# Designing a minibinder against dihydroorotate dehydrogenase

The target is dihydroorotate dehydrogenase from Hyphomicrobiales.

Target sequence: MNRQDGTPDPRDPDLVWKIAPRTMWEQAEASGRFDGAPVDLADGFIHFSTASQLRETAARHFSGQSDLLLIAVNGPALGPALKYEPSRGGDLFPHLYGPLPLSAVRAVMPLPLDAQGRHVFPEGVA

Starting binder sequence: SYEAKLKHVLTRFAELGQMVKDLLSVAETDGDEAEVERMFKSIEKYRAIVMKAADEFKTGKLVLQ

Structure prediction before any mutation:
Amino acid sequence: MNRQDGTPDPRDPDLVWKIAPRTMWEQAEASGRFDGAPVDLADGFIHFSTASQLRETAARHFSGQSDLLLIAVNGPALGPALKYEPSRGGDLFPHLYGPLPLSAVRAVMPLPLDAQGRHVFPEGVA
Amino acid sequence: SYEAKLKHVLTRFAELGQMVKDLLSVAETDGDEAEVERMFKSIEKYRAIVMKAADEFKTGKLVLQ
Repeated sequence: MNRQDGTPDPRDPDLVWKIAPRTMWEQAEASGRFDGAPVDLADGFIHFSTASQLRETAARHFSGQSDLLLIAVNGPALGPALKYEPSRGGDLFPHLYGPLPLSAVRAVMPLPLDAQGRHVFPEGVA
Repeated sequence: SYEAKLKHVLTRFAELGQMVKDLLSVAETDGDEAEVERMFKSIEKYRAIVMKAADEFKTGKLVLQ
């Protein structure tokens, strides 16, 4: 589900989201796949967020960090390797057991900081 | 090259340092013990990955992709 300008609608339940430093993502683009951030490599799966989980994820794990990207991913394209599992607060979080193929990426956009040091999300992110 | 391999290893150590900073931030904001424990375990696991890379560098066995 996309907005009129062709960008993904954050309310689309098929989307899962990754926050990553620009340089990390650019390395993935050069190599053709994203194998995970350090925490993903440590845990054995790539951590994603749903749209409703994004603000808390940014506040807890990316507070004050600049030069971040917000990556929208087609969850159904990931197949059964994408699993929703209990994590923070007992809530279900999307976990990908394998690399993220770039063909599943729907959009890559900046995740900038406002004047108060909070990340600015697209309209529709709760 | 020697320099590229050294940079690779030092980058892994810097990433581990950032994971520690993230844990400190979580611990300061709400004291969620289960989340702190999970993050500490992830740090321990990544530390093992980093130390393996460091050992391979020191013994000349490190291969960059």

All structures and outcomes here are computed predictions, and none has been tested by experiment.

## The binder's second helix

Round 1 makes the replacement M39->L, at a binder methionine that rests against the target's H61. The variant ranks about the same, so the starting sequence remains the working design. Leucine only grazes target V39 and H61, which suggests that the methionine's closer fit adds little over another hydrophobic side chain of similar size.

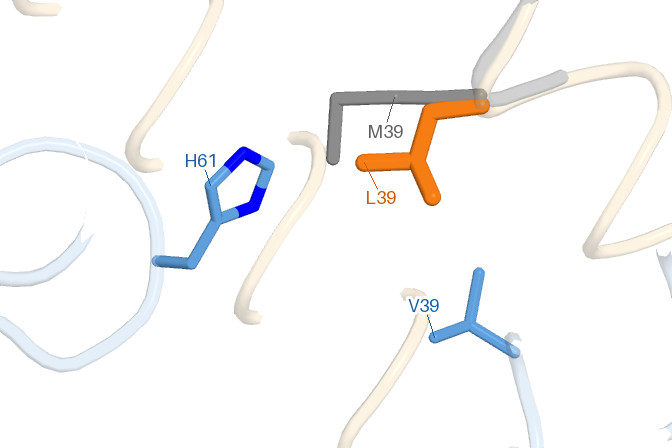
M39->L beside target V39 and H61, with the old side chain in gray, the new one in orange and target residues in blue. Throughout, dashed lines are the polar contacts of just the one model drawn; a bond that most other predictions lack is treated as absent in the text.

Round 2 tries Y46->Q, where the binder's tyrosine lies across target P38, L41 and A42. Predicted affinity decreases sharply, and the variant cannot be placed reliably on the target. This patch is nonpolar, and a flexible amide is probably a poor substitute for the broad face of an aromatic ring.

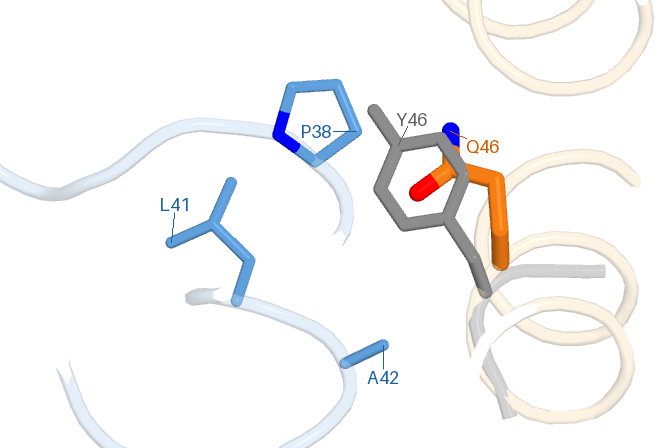
Y46->Q laid onto the earlier design's pose, with target P38, L41 and A42.

The neighboring binder residue, K45, leans on target A42, and round 3 reverses its charge with K45->E. This ranks far worse, leaving no trustworthy model of the new contacts. A likely cause is repulsion, since the new carboxylate would sit near the target's acidic D43.

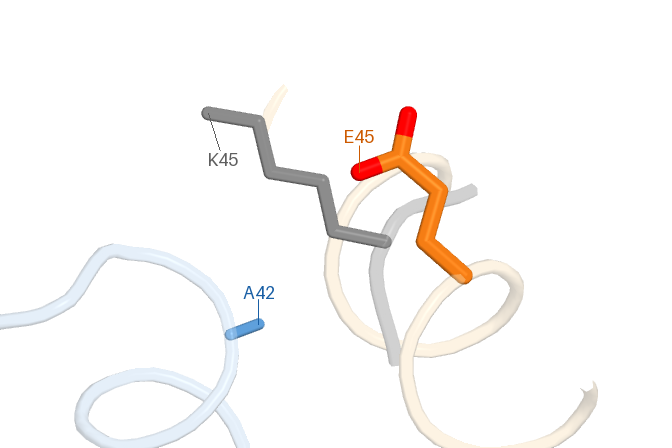
K45->E superimposed on the earlier pose, next to target A42.

In round 4 the replacement is E35->K. The binder's glutamate forms a salt bridge with target R60, hydrogen-bonds to H61 and lies against R88. The result is a large decrease in predicted affinity, with no well-defined complex. Lysine would bring positive charge between target arginines, plausibly turning attraction into repulsion.

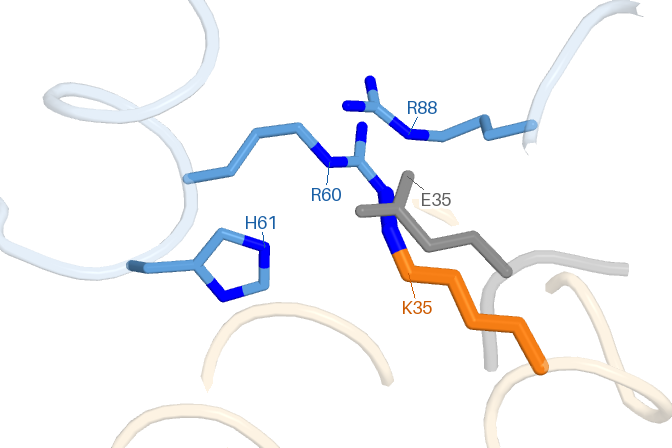
E35->K among target R60, H61 and R88.

Round 5 returns to the tyrosine covering target P38, L41 and A42, with Y46->K. The variant ranks far worse and its placement is uncertain. Lysine has a long aliphatic stem, but that apparently cannot stand in for the ring, and its charged tip is ill suited to a nonpolar surface.

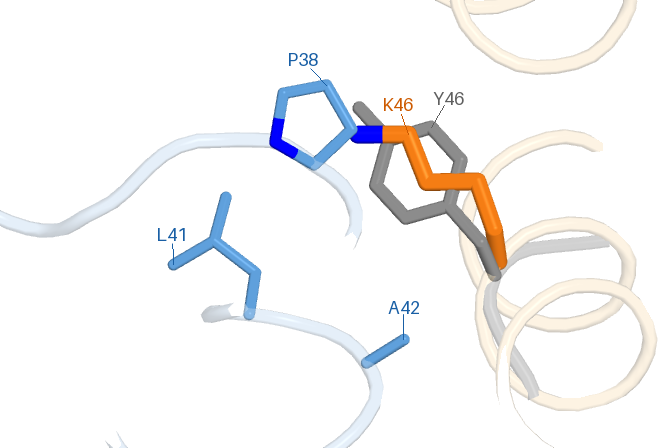
Y46->K overlaid on the earlier pose, facing target P38, L41 and A42.

Binder R38 sits against target S87, and round 6 changes it with R38->L. Predicted affinity decreases steeply. There is no dependable complex to inspect, but the target's S87 to G89 stretch is largely polar and may suit a long, polar side chain better than a branched hydrocarbon.

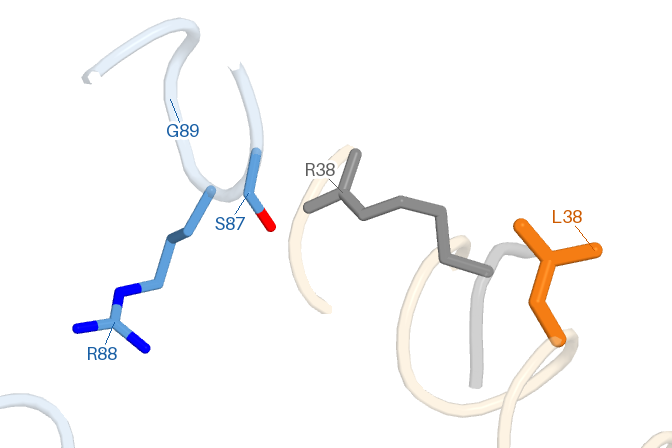
R38->L laid onto the earlier pose, near target S87, R88 and G89.

Round 7, R38->G, removes the side chain that meets target S87 altogether. It too ranks far worse, without a settled binding mode. Glycine may loosen the helix, but leucine favors helices and also fares badly, so losing the arginine is the simpler explanation for both results.

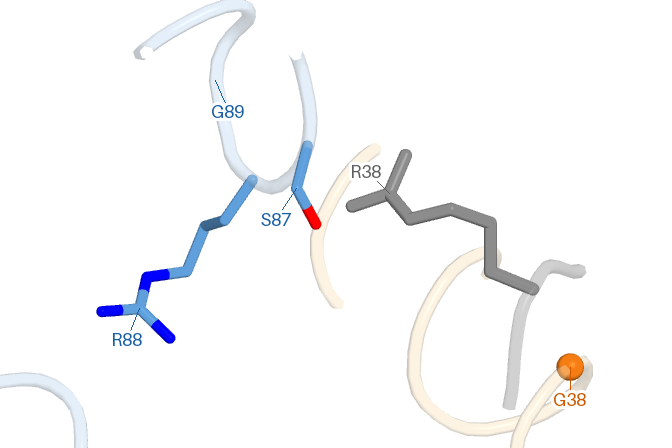
R38->G in the earlier design's pose, with target S87, R88 and G89.

With Y46->I, round 8 puts an aliphatic residue where the binder's ring meets target P38, L41 and A42. Predicted affinity decreases greatly, and the docking is unresolved. Hydrophobicity alone seems insufficient. Taken with glutamine and lysine, isoleucine suggests that this patch needs the reach and flat shape of tyrosine.

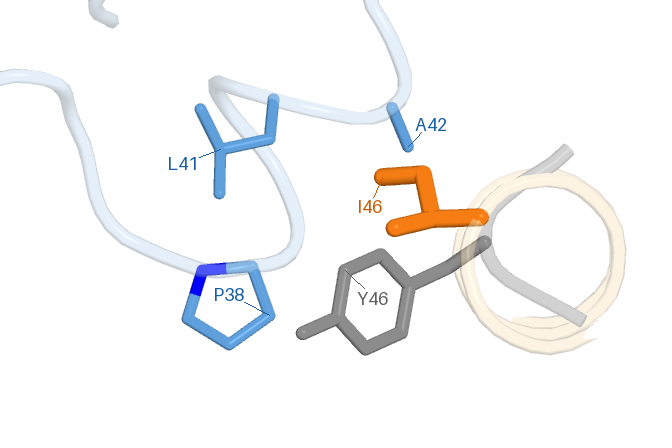
Y46->I superimposed on the earlier pose, over target P38, L41 and A42.

## Along the target helix from P38 to D43

Round 9 moves to the binder's first helix with E15->W, at a glutamate that touches target P38. The variant ranks worse, and its position on the target is unclear. Tryptophan often stacks well on proline, but here it may be too bulky, or the glutamate's charge may matter.

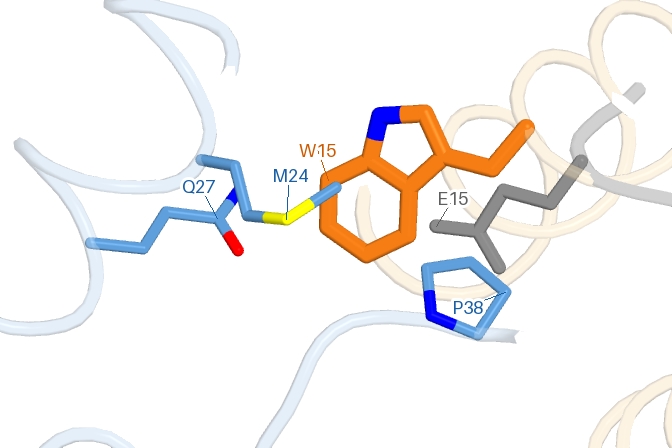
E15->W with target M24, Q27 and P38.

Round 10 tests K45->Y at the binder lysine resting on target A42. It ranks far worse than the working design, which is still the starting sequence, and yields no credible arrangement of the two chains. Tyrosine and glutamate both remove a positive charge near target D43, so that loss could underlie both outcomes.

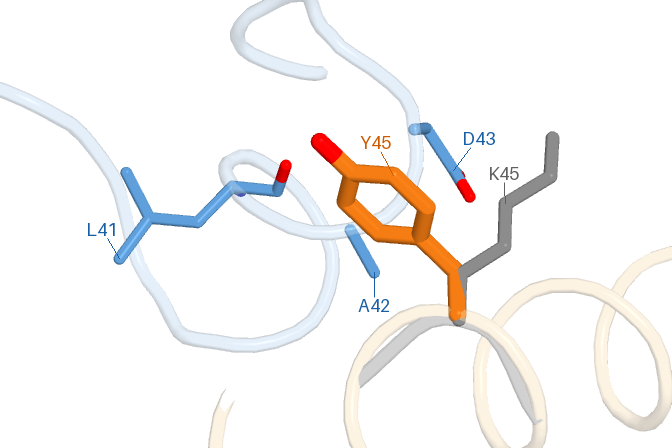
K45->Y overlaid on the earlier pose, beside target L41, A42 and D43.

## Around the target's H61 and G89

Round 11 introduces D22->N in the first helix, where the aspartate makes only glancing contact with target R60, H61 and Q65. Predicted affinity increases, and this variant becomes the working design. The asparagine settles against target H61 and hydrogen-bonds to its backbone. An amide can donate a hydrogen bond where a carboxylate cannot, which probably explains the gain from a side chain of nearly the same size.

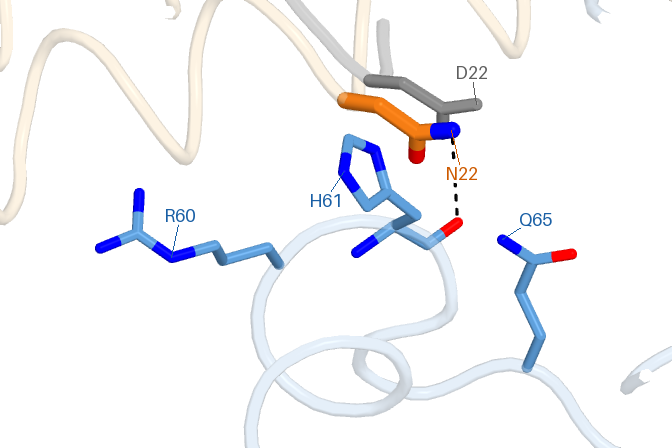
D22->N next to target R60, H61 and Q65.

In the loop between the binder's helices, D32 just brushes target G89. Round 12 makes D32->V, and the design ranks far worse, with no reliable docking. So faint a contact does not explain the drop. One possibility is that aspartate supports a loop conformation that beta-branched valine adopts poorly.

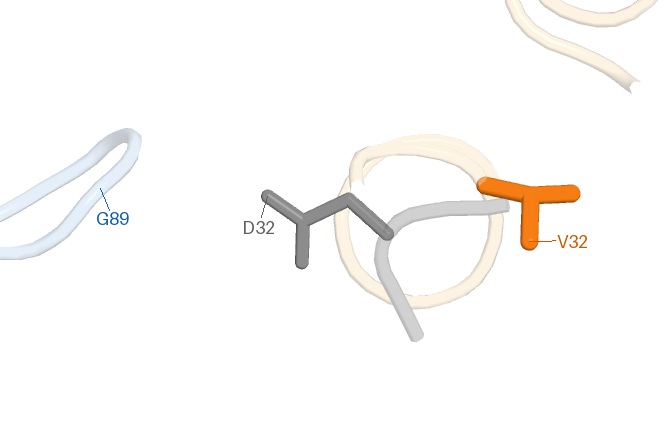
D32->V laid onto the earlier pose, near target G89.

## Opposite the target's A42 and D43

Round 13 applies K45->R to the lysine that contacts target A42. The variant ranks better, and R45 joins N22 in the working design. Arginine keeps the contact with A42 and adds a salt bridge to target D43, while binder R38 loses its contact with target S87. Keeping the positive charge and extending its reach is the likely benefit, consistent with the poor showing of glutamate and tyrosine. The result also hints that R38 matters for something besides touching S87.

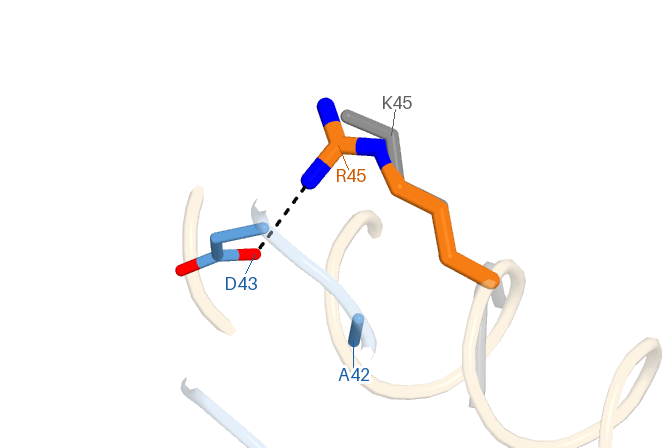
K45->R with target A42 and D43.

Binder S42 hydrogen-bonds to the same target D43, and round 14 removes its hydroxyl with S42->A. A large decrease in predicted affinity follows. Alanine sits only loosely near target V39, A42 and D43, and binder Y46 loses its contact with target A42. The serine's hydrogen bond appears to help seat this part of the helix, even with the R45 replacement in place.

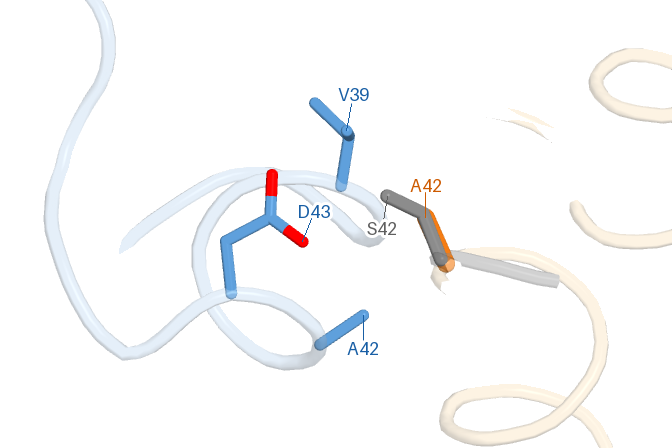
S42->A facing target V39, A42 and D43.

## The target's A59 to Q65 segment and the interface rim

Round 15 makes Q18->H, at a first-helix glutamine in marginal contact with target Q65. This ranks worse. Histidine gains a hydrogen bond to Q65 and binder R38 returns to target S87, but binder V26 comes away from target R60. The new bond may come with a shift of the binder that costs more than it returns.

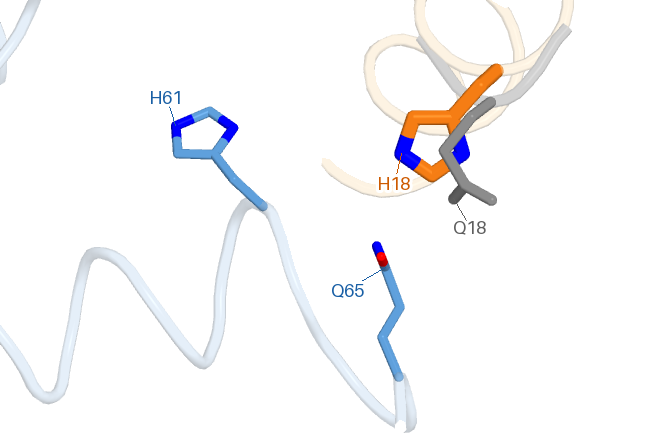
Q18->H beside target H61 and Q65.

Round 16 tries E33->R near the start of the binder's second helix, where the glutamate has no consistent contact with the target. Predicted affinity decreases sharply and the complex is poorly defined. Direct contacts offer no explanation. An acidic residue may stabilize the helix's amino-terminal end, and added positive charge may be unwelcome on the part of the binder nearest target R60 and R88.

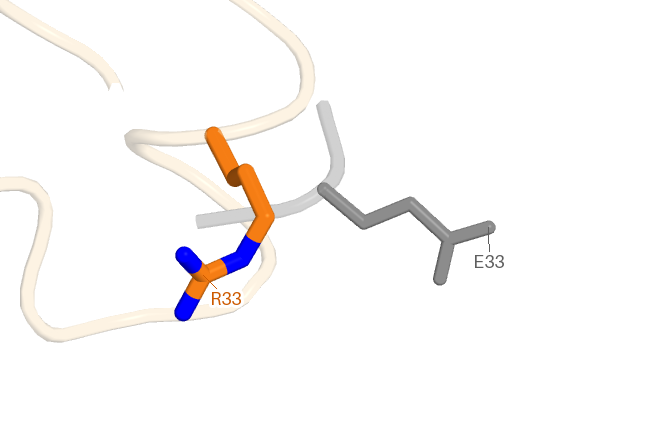
E33->R superimposed on the earlier pose, with no target residue close enough to be drawn.

In round 17, E35->R replaces the glutamate that, in the working design, lies against target R60 and forms a salt bridge with it. The variant ranks far worse and finds no convincing position on the target. Arginine thus behaves as lysine does, supporting the inference that this basic region repels a positive side chain.

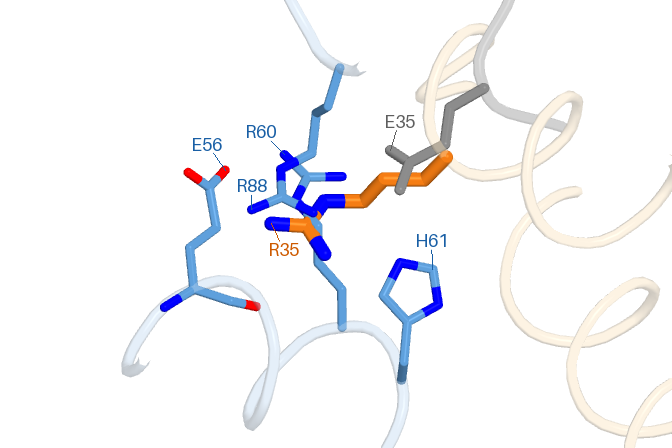
E35->R overlaid on the earlier pose, with target E56, R60, H61 and R88.

Round 18 lengthens a binder amide by one methylene with N22->Q. The asparagine rests on target H61 and hydrogen-bonds both to its backbone and to target Q65. Predicted affinity decreases, so N22 stays. Glutamine preserves the H61 interactions but lacks the bond to Q65, suggesting that the shorter amide has the geometry to serve both partners.

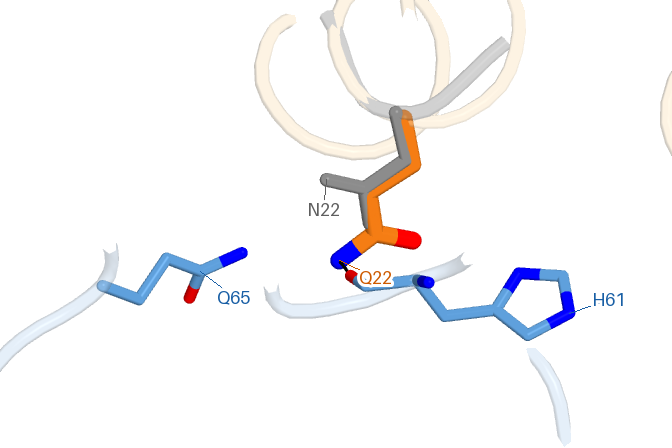
N22->Q with target H61 and Q65.

Round 19 makes S25->H, at a first-helix serine with no persistent target contact. The design ranks better, and the replacement is kept. Histidine hydrogen-bonds to the backbone of target A59 and lies against target R60 and S63, while binder E35 gives up its contact and salt bridge with R60. The ring probably spans a gap that serine cannot, and its new contacts seem to outweigh the lost ion pair.

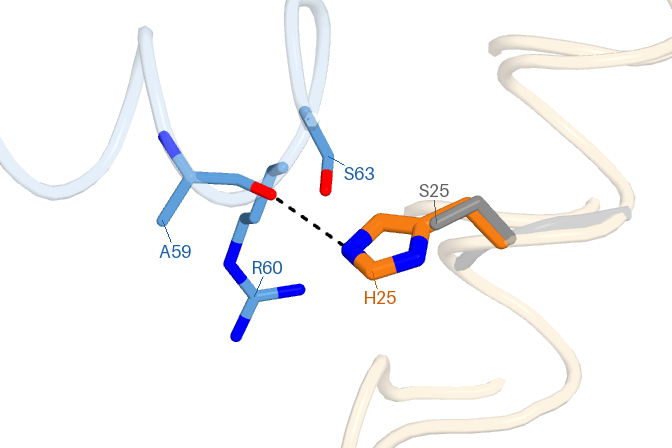
S25->H beside target A59, R60 and S63.

## The whole interface

The best design overall carries D22->N/S25->H/K45->R. It ranks far better than the start, and its interface is predicted with confidence.

Final binder sequence: SYEAKLKHVLTRFAELGQMVKNLLHVAETDGDEAEVERMFKSIERYRAIVMKAADEFKTGKLVLQ

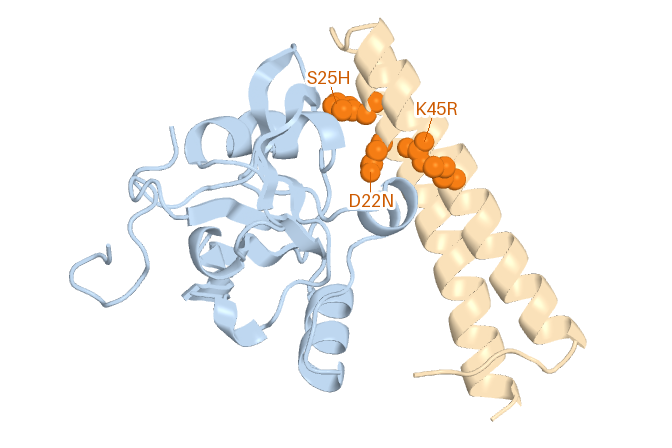
The whole final complex, with the target in pale blue, the binder in pale orange and the side chains of D22->N/S25->H/K45->R as orange spheres.

The predictions favor a binder that engages two neighboring surfaces. On the target helix from P38 to D43, they favor a tyrosine at binder position 46 to cover the nonpolar patch, a serine at 42 to hydrogen-bond with target D43, and a positive residue at 45, preferably arginine, to pair with that same aspartate. Binder E15, M19 and I49 complete this surface against target P38, V39 and L41 respectively, although M19 and I49 are never varied.

Along the target's A59 to Q65 segment, the predictions favor polar side chains sized to meet the backbone: asparagine at binder position 22, ahead of aspartate or glutamine, and histidine at 25. Around them, binder Q18 meets target Q65, binder V26 meets target R60, and binder E35 hydrogen-bonds to target H61 while lying against R88. Binder position 39 accepts methionine or leucine about equally.

The changes to avoid, on these predictions, are positive charge at binder positions 33 and 35, and loss of the ring at 46, the hydroxyl at 42 or the positive charge at 45. Tryptophan at 15 and histidine at 18 carry smaller but clear penalties. Binder D32 and R38 are also best retained, since every replacement tried there greatly decreases predicted affinity despite their sparse contact with the target.